The starting design is a 118-residue nanobody directed against a DUF6922 domain-containing protein from Candidatus Gottesmanbacteria. All structures and outcomes here are computational predictions, untested by experiment.

Target: MENAKLPTSLPREFYRYFWDVNAEKLNPAEHPKYVINRLMNIGNVPSIRWMRQSFSQELIVETVKTVRDFSSTTAMFWAHFYHIPREEVTCMQEPYLSMRRKFWHD

Starting design: QVQLVETGGGLVQAGGSLRLSCATSGFTFGYFRMGWYRQAPGKERELVASISSNGNTDYADSVKGRFTISRDNAKNTISLEMNSLKPDDTAVYYCNIVSEYGERNENWGQGTQVTVSS

Modelled complex:
Amino acid sequence: MENAKLPTSLPREFYRYFWDVNAEKLNPAEHPKYVINRLMNIGNVPSIRWMRQSFSQELIVETVKTVRDFSSTTAMFWAHFYHIPREEVTCMQEPYLSMRRKFWHD
Amino acid sequence: QVQLVETGGGLVQAGGSLRLSCATSGFTFGYFRMGWYRQAPGKERELVASISSNGNTDYADSVKGRFTISRDNAKNTISLEMNSLKPDDTAVYYCNIVSEYGERNENWGQGTQVTVSS
């Protein structure tokens, strides 16, 4: 099993997708699900290619399953793309639970 | 250029009601989970209500049953109806996107002050 090293900085060309934070200081290795989720929602083709090259498929699939910050169209597309059963995708089932846990543990 | 403009705050007696509004621009509003945060003096900013792109809502336990979040994707706005207000609800209220990295959001509006007197 390859133990891929996660990127520690975001390519500058993708900073515009992370307008809510200081993209220069964003460390994708520390916040992989946030980066994957953002690019899946609003990224362009080059950013999606970079995402798929930079993170393992297992981590990407886990992101689609567990992160609640997807539009329904985006979640459906990526669940289909990775062959994830619909019942395993949290944002299609119970949007409450992820926010409540994040709030309490953050 | 992303903008988040909060309005509707004010001074209200305990038990009273307010309706907050957030006008947004400069991003693709319909793709994002949106939320209302609040920050009381000396405390960290906390998420109190959120609404998904599909209209699914969630609330912090401290406001559940009293606050109602809604969104208008045609106008790129969200609102917060606040009923049965308590002095503990006194804070500056902010809108923003809600994400896994949400505590590190750095692009905030000026917020709107809500003050609940006893």

Residues are numbered sequentially along each chain, not by an antibody scheme. Binder residues V2, F27, F32 and I97 gather around target W19. In the third binding loop, CDR3, Y101 lies against target V21, L26, H31 and Y34, while E106 pairs its backbone with that of target D20. In CDR1, R33 forms a salt bridge with target D69, and in CDR2, N54 hydrogen-bonds to target S72.

## Trial 1

F27→Y + D58→F adds a hydroxyl to a ring touching target W19 and replaces a CDR2 residue with no lasting contact. The variant ranks far worse than the start and has no reliable pose. The hydroxyl may be poorly accommodated beside the tryptophan, but either mutation could be responsible.

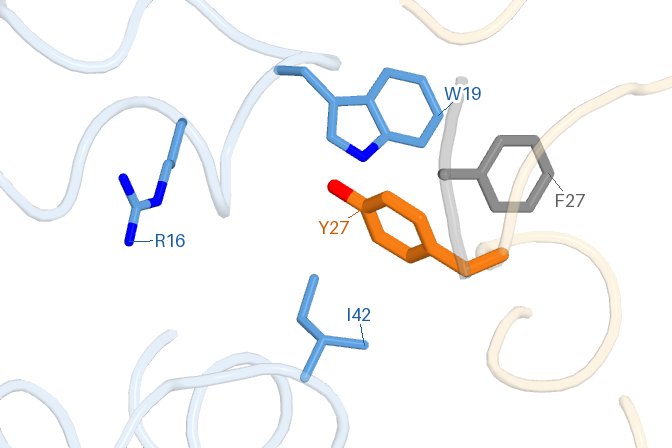
F27→Y near target R16, W19 and I42, with the old side chain gray, the new one orange and target residues blue. These views use one predicted model apiece and draw its polar contacts as dashes; the text goes by what most predictions agree on, which may be fewer bonds.

## Trial 2

F32→Y + E100→S alters a ring resting on target W19 and R38 and a glutamate grazing target Y34. Binding is predicted to be weaker. No dependable pose emerges, so contacts cannot explain the loss.

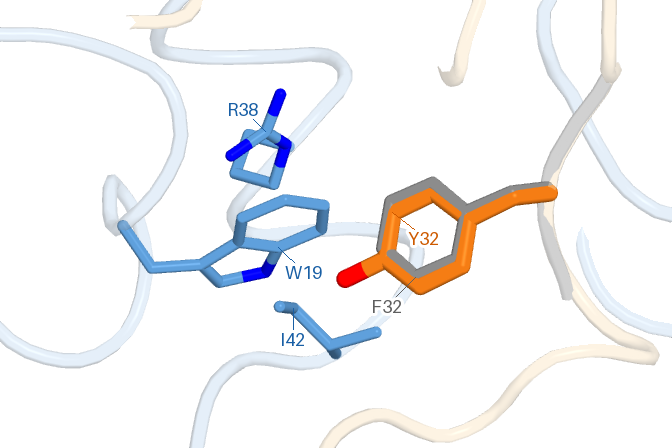
F32→Y, overlaid on the parent pose, with target W19, R38 and I42.

## Trial 3

D58→N + Y101→L neutralizes a noncontacting residue and shrinks the side chain covering target V21, L26, H31 and Y34. This pair ranks worse. The pose shifts, and L101 misses target L26. CDR1 gains contacts with target R38 and I42, but the salt bridge to target D69 and hydrogen bonds to target S72 and D20 disappear, probably outweighing that gain.

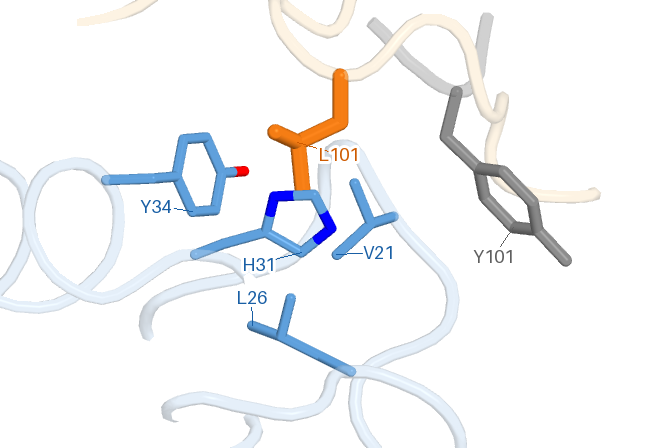
Y101→L with target V21, L26, H31 and Y34, the parent overlaid on the new pose.

## Trial 4

F27→R + V98→I puts a charge in place of a ring touching target W19 and enlarges a residue just reaching target D69. The variant is predicted to bind more weakly. I98 remains peripheral and R27 finds no stable partner, suggesting that lost packing on the tryptophan is the cost.

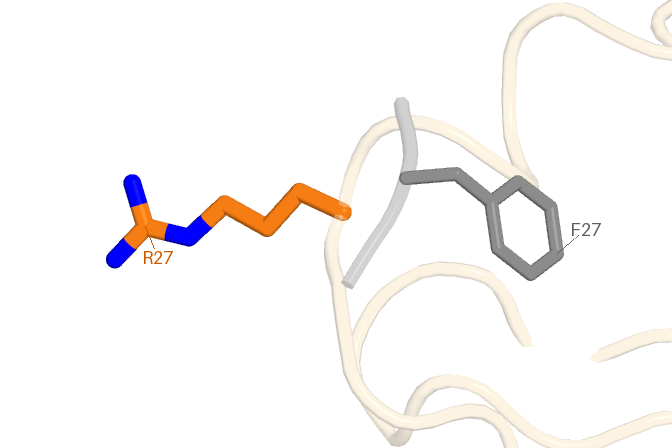
F27→R, the parent overlaid on the new pose, with no target residue near enough to draw.

## Trial 5

F32→D + E103→H replaces the ring against target W19 and R38 and changes a noncontacting CDR3 residue. The result ranks far worse, with no clear binding mode. Aspartate might attract the arginine, but probably cannot replace a broad nonpolar surface beside the tryptophan.

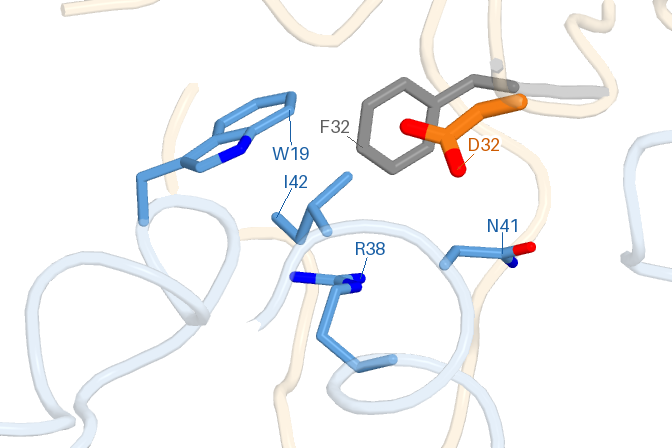
F32→D, overlaid on the parent pose, with target W19, R38, N41 and I42.

## Trial 6

N56→S + R104→S shortens two peripheral side chains, the first brushing target P95 and the second target D20, V21 and H31. Predicted binding is much weaker, and the pose is uncertain. Such light contacts do not account for so large an effect.

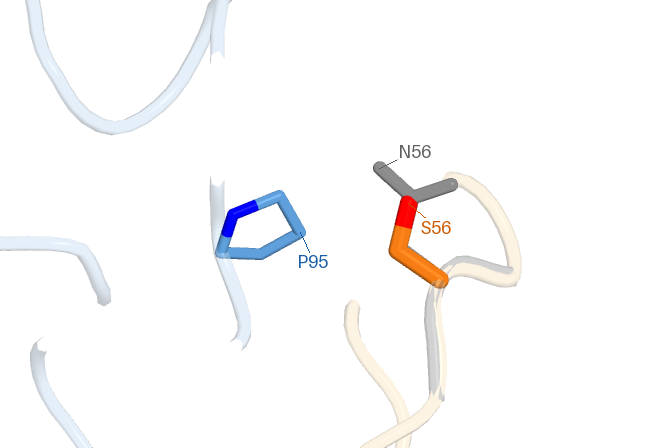
N56→S, overlaid on the parent pose, with target P95.

## Trial 7

T57→I + R104→F makes two positions hydrophobic: T57 has no regular partner, and R104 skims target D20, V21 and H31. The ranking is essentially unchanged, and neither mutation is kept. Contacts at both positions stay as they were, suggesting that position 104 does not require a positive charge.

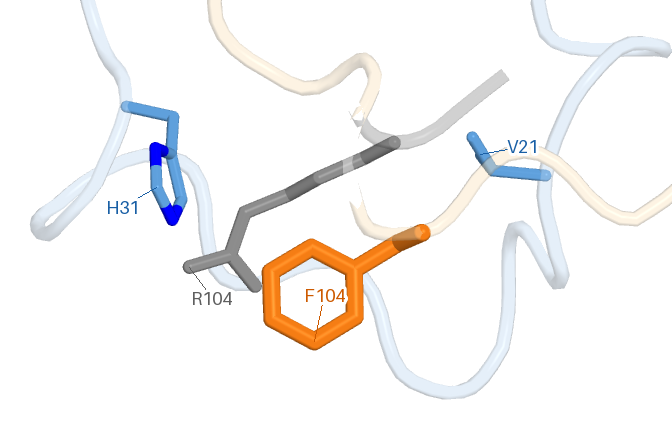
R104→F beside target V21 and H31.

## Trial 8

R33→K + N54→S changes the arginine bonded to target D69 and the target R68 backbone, along with the asparagine bonded to target S72. The variant ranks far worse and cannot be placed reliably. Lysine keeps the charge but lacks arginine's flat array of hydrogen-bond donors, and serine is shorter than asparagine, so geometry may matter at either site.

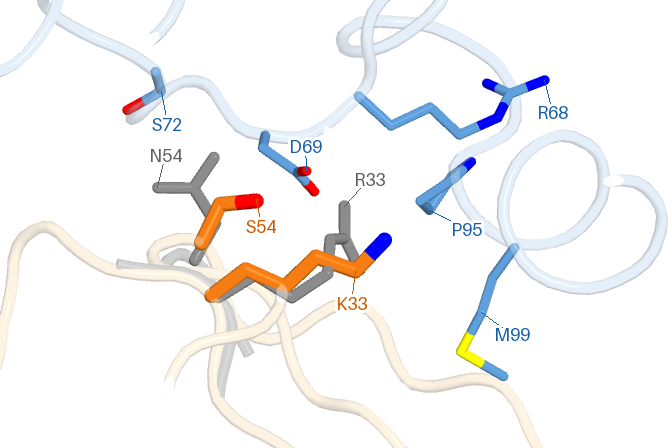
R33→K + N54→S, overlaid on the parent pose, with target R68, D69 and S72.

## Trial 9

F27→V + S53→I trims a side chain on target W19 and enlarges one that scarcely reaches target F70 and S71. This design is predicted to bind more tightly and becomes the parent sequence.

In a shifted pose, V27 still touches target W19. I53 lies against target D69, F70 and S71, and its backbone hydrogen-bonds to target R100, although N54 loses its bond to target S72. Isoleucine plausibly fills space that serine leaves empty, but the two mutations' contributions cannot be separated.

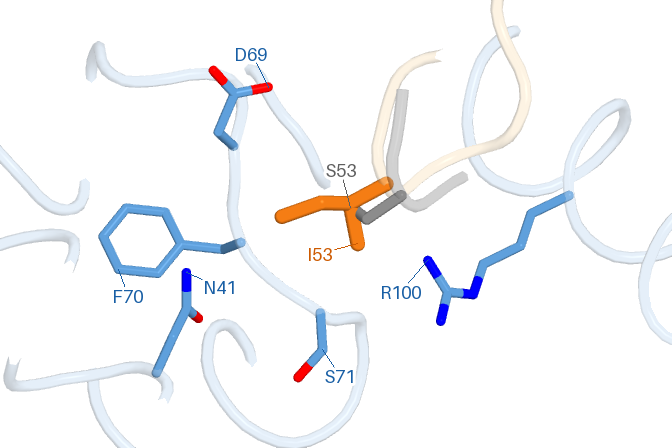
S53→I with target N41, D69, F70, S71 and R100, the previous binder overlaid on the new pose.

## Trial 10

R33→Y + I97→A replaces the salt-bridge partner of target D69 and shortens the side chain against target W19 and D20. It ranks far below the new parent, with no trustworthy pose. Losing a charge pair and nonpolar packing together is a likely cause.

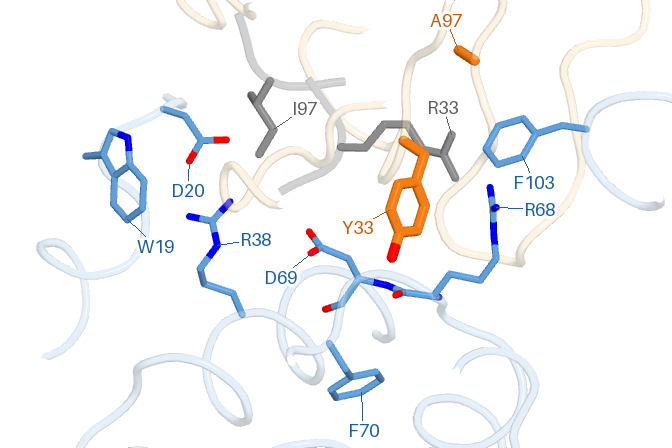
R33→Y + I97→A with target W19, D20, R68 and D69.

## Trial 11

G55→F + N56→Y adds rings to CDR2, where G55 grazes target M99 and N56 contacts target Y96 and M99. Weaker binding is predicted. F55 only brushes target M99 and F103, while Y56 trades target Y96 for P95. CDR3 gains backbone bonds to target D20 and N22, so the contacts do not readily explain the decline.

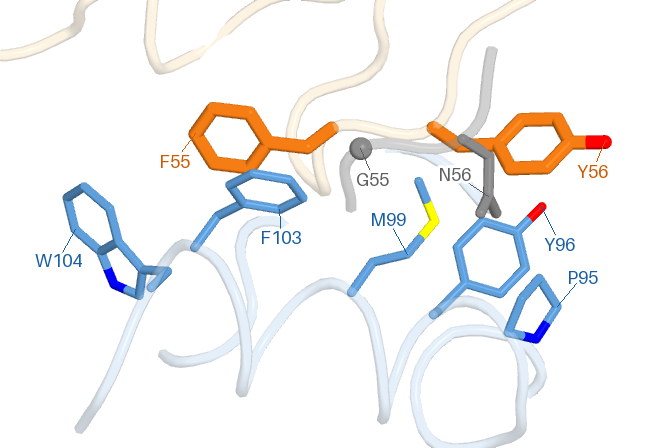
G55→F + N56→Y with target P95, Y96, M99, F103 and W104.

## Trial 12

Y101→L + E106→L changes the tyrosine on target V21, L26, H31 and Y34, and the glutamate that touches target N22 and shares a backbone bond with target D20. The variant ranks better and is carried forward as the parent sequence.

L101 gives up only target L26, while L106 keeps the glutamate's contacts and adds target V21. Binder N54 and N107 gain hydrogen bonds to the backbones of target S72 and W19, respectively. Leucine may suit position 106 because it covers a valine and removes a negative charge near an aspartate. Y101→L also appears in the lower-ranking trial 3, so it is not clearly helpful by itself.

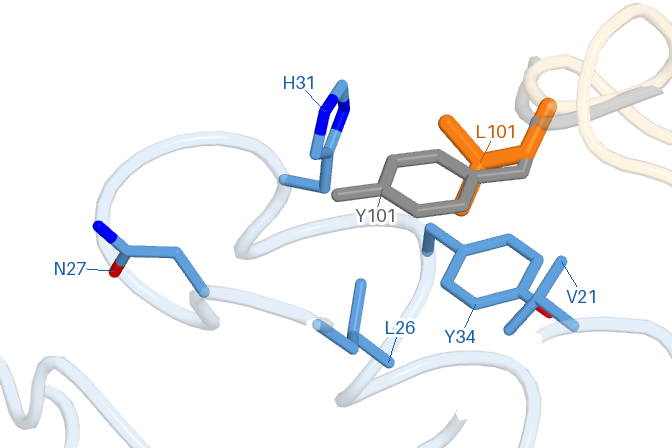
Y101→L with target V21, L26, N27, H31 and Y34.

## Trial 13

L101→S + L106→W shrinks the leucine on target V21, H31 and Y34 and enlarges the one on target V21 and N22. The design is predicted to bind much more weakly. W106 takes over the patch around target Y34, S101 moves to target V67 and D69, and binder R33 loses its salt bridge. The large ring may pull the loop out of register.

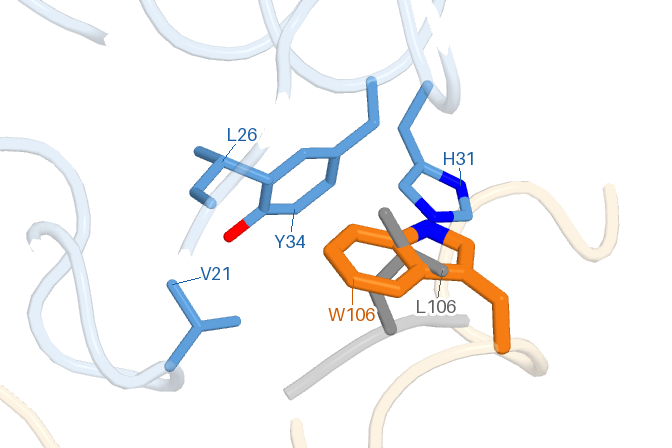
L106→W with target V21, L26, H31 and Y34, the parent overlaid on the new pose.

## Trial 14

R33→M + L106→I removes the charge paired with target D69 and reshapes the side chain on target V21 and N22. The combination ranks worse. M33 hardly reaches the aspartate, and I106 keeps its backbone bond but loses target N22. New packing of binder N107 on target W19 apparently does not compensate.

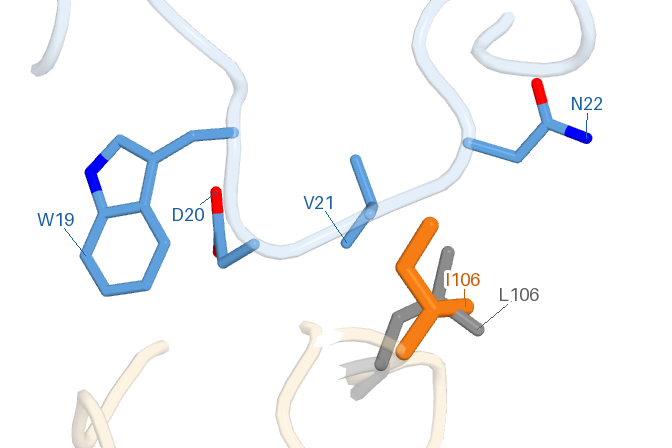
L106→I with target W19, D20, V21 and N22.

## Trial 15

R33→L + I97→L substitutes leucine for both the partner of target D69 and the isoleucine on target W19 and D20. Modelled binding is much weaker, and no convincing pose appears. Leucine cannot form the salt bridge, and altered branching at position 97 may add to the damage.

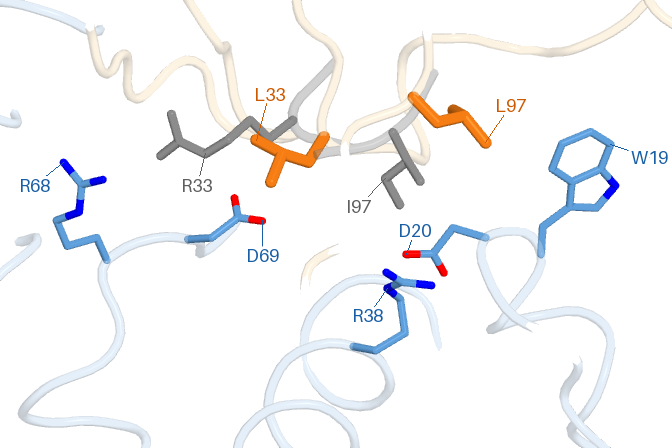
R33→L + I97→L with target W19, D20, R38, R68 and D69.

## Trial 16

F32→L + L106→N changes the ring now spanning target W19, R38 and I42 and the leucine on target V21 and N22. This variant ranks far worse. L32 loses target R38, N106 retains only its backbone bond, and hydrogen bonds to target H31 and W19 vanish. Thinner packing in both loops probably loosens the interface.

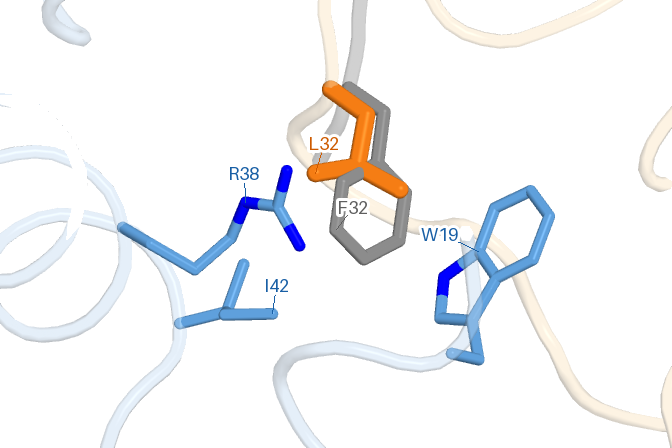
F32→L with target W19, R38 and I42.

## Trial 17

L101→Y + N107→S restores tyrosine against target V21, H31 and Y34 and shortens the asparagine bonded to the target W19 backbone. The prediction is for much weaker binding. Y101 regains target L26, but S107 has no lasting contact, the pose shifts, and binder E100 leaves target H31 and Y34. Either the bulkier ring or the missing hydrogen bond could drive this rearrangement.

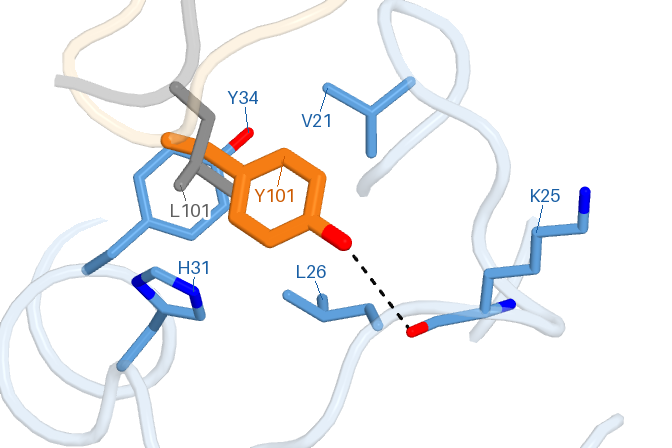
L101→Y with target V21, K25, L26, H31 and Y34.

## Trial 18

I97→L + L101→P alters the isoleucine on target W19 and D20 and the leucine on target V21, H31 and Y34. It ranks far worse than the parent sequence. In a shifted pose, L97 keeps its partners, but P101 has none and binder E100 again loses target H31 and Y34. Proline's constrained backbone may distort the loop tip.

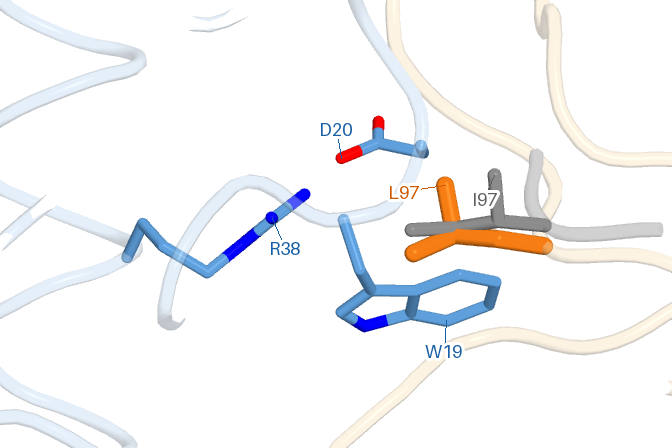
I97→L with target W19, D20 and R38.

## What this target wants

The best design is that of trial 12, carrying F27→V + S53→I + Y101→L + E106→L. It ranks far better than the start, though its interface is predicted with only moderate confidence.

Final design: QVQLVETGGGLVQAGGSLRLSCATSGVTFGYFRMGWYRQAPGKERELVASISINGNTDYADSVKGRFTISRDNAKNTISLEMNSLKPDDTAVYYCNIVSELGERNLNWGQGTQVTVSS

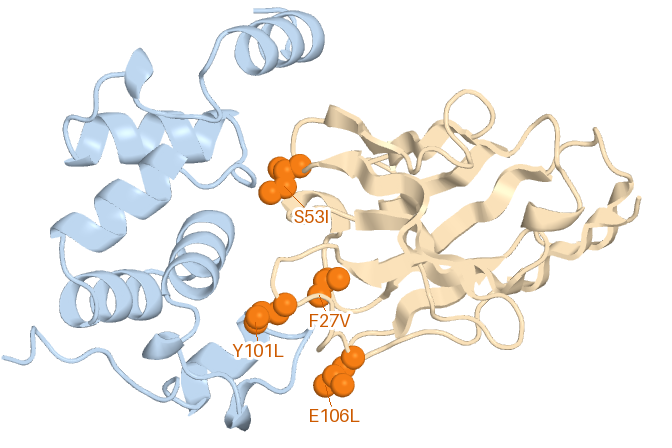
The final complex, with the target pale blue, the binder pale orange and side chains differing from the start as orange spheres.

Because mutations come in pairs, preferences at single positions remain inferences. The predictions favor nonpolar packing around target W19, supplied by binder V2, V27, F32 and I97. Near target D69, they favor arginine at binder position 33 for the salt bridge, isoleucine at 53 for packing, and asparagine at 54 for hydrogen bonds. In CDR3, they favor medium-sized hydrophobic side chains at 101 and 106 against target V21, supported by hydrogen bonds from binder E100 and N107.

They disfavor variants with tyrosine or arginine at binder position 27, any tested replacement of F32, R33 or I97, or added rings at 55 and 56. The same holds for serine or proline at 101 and for tryptophan, asparagine or isoleucine at 106.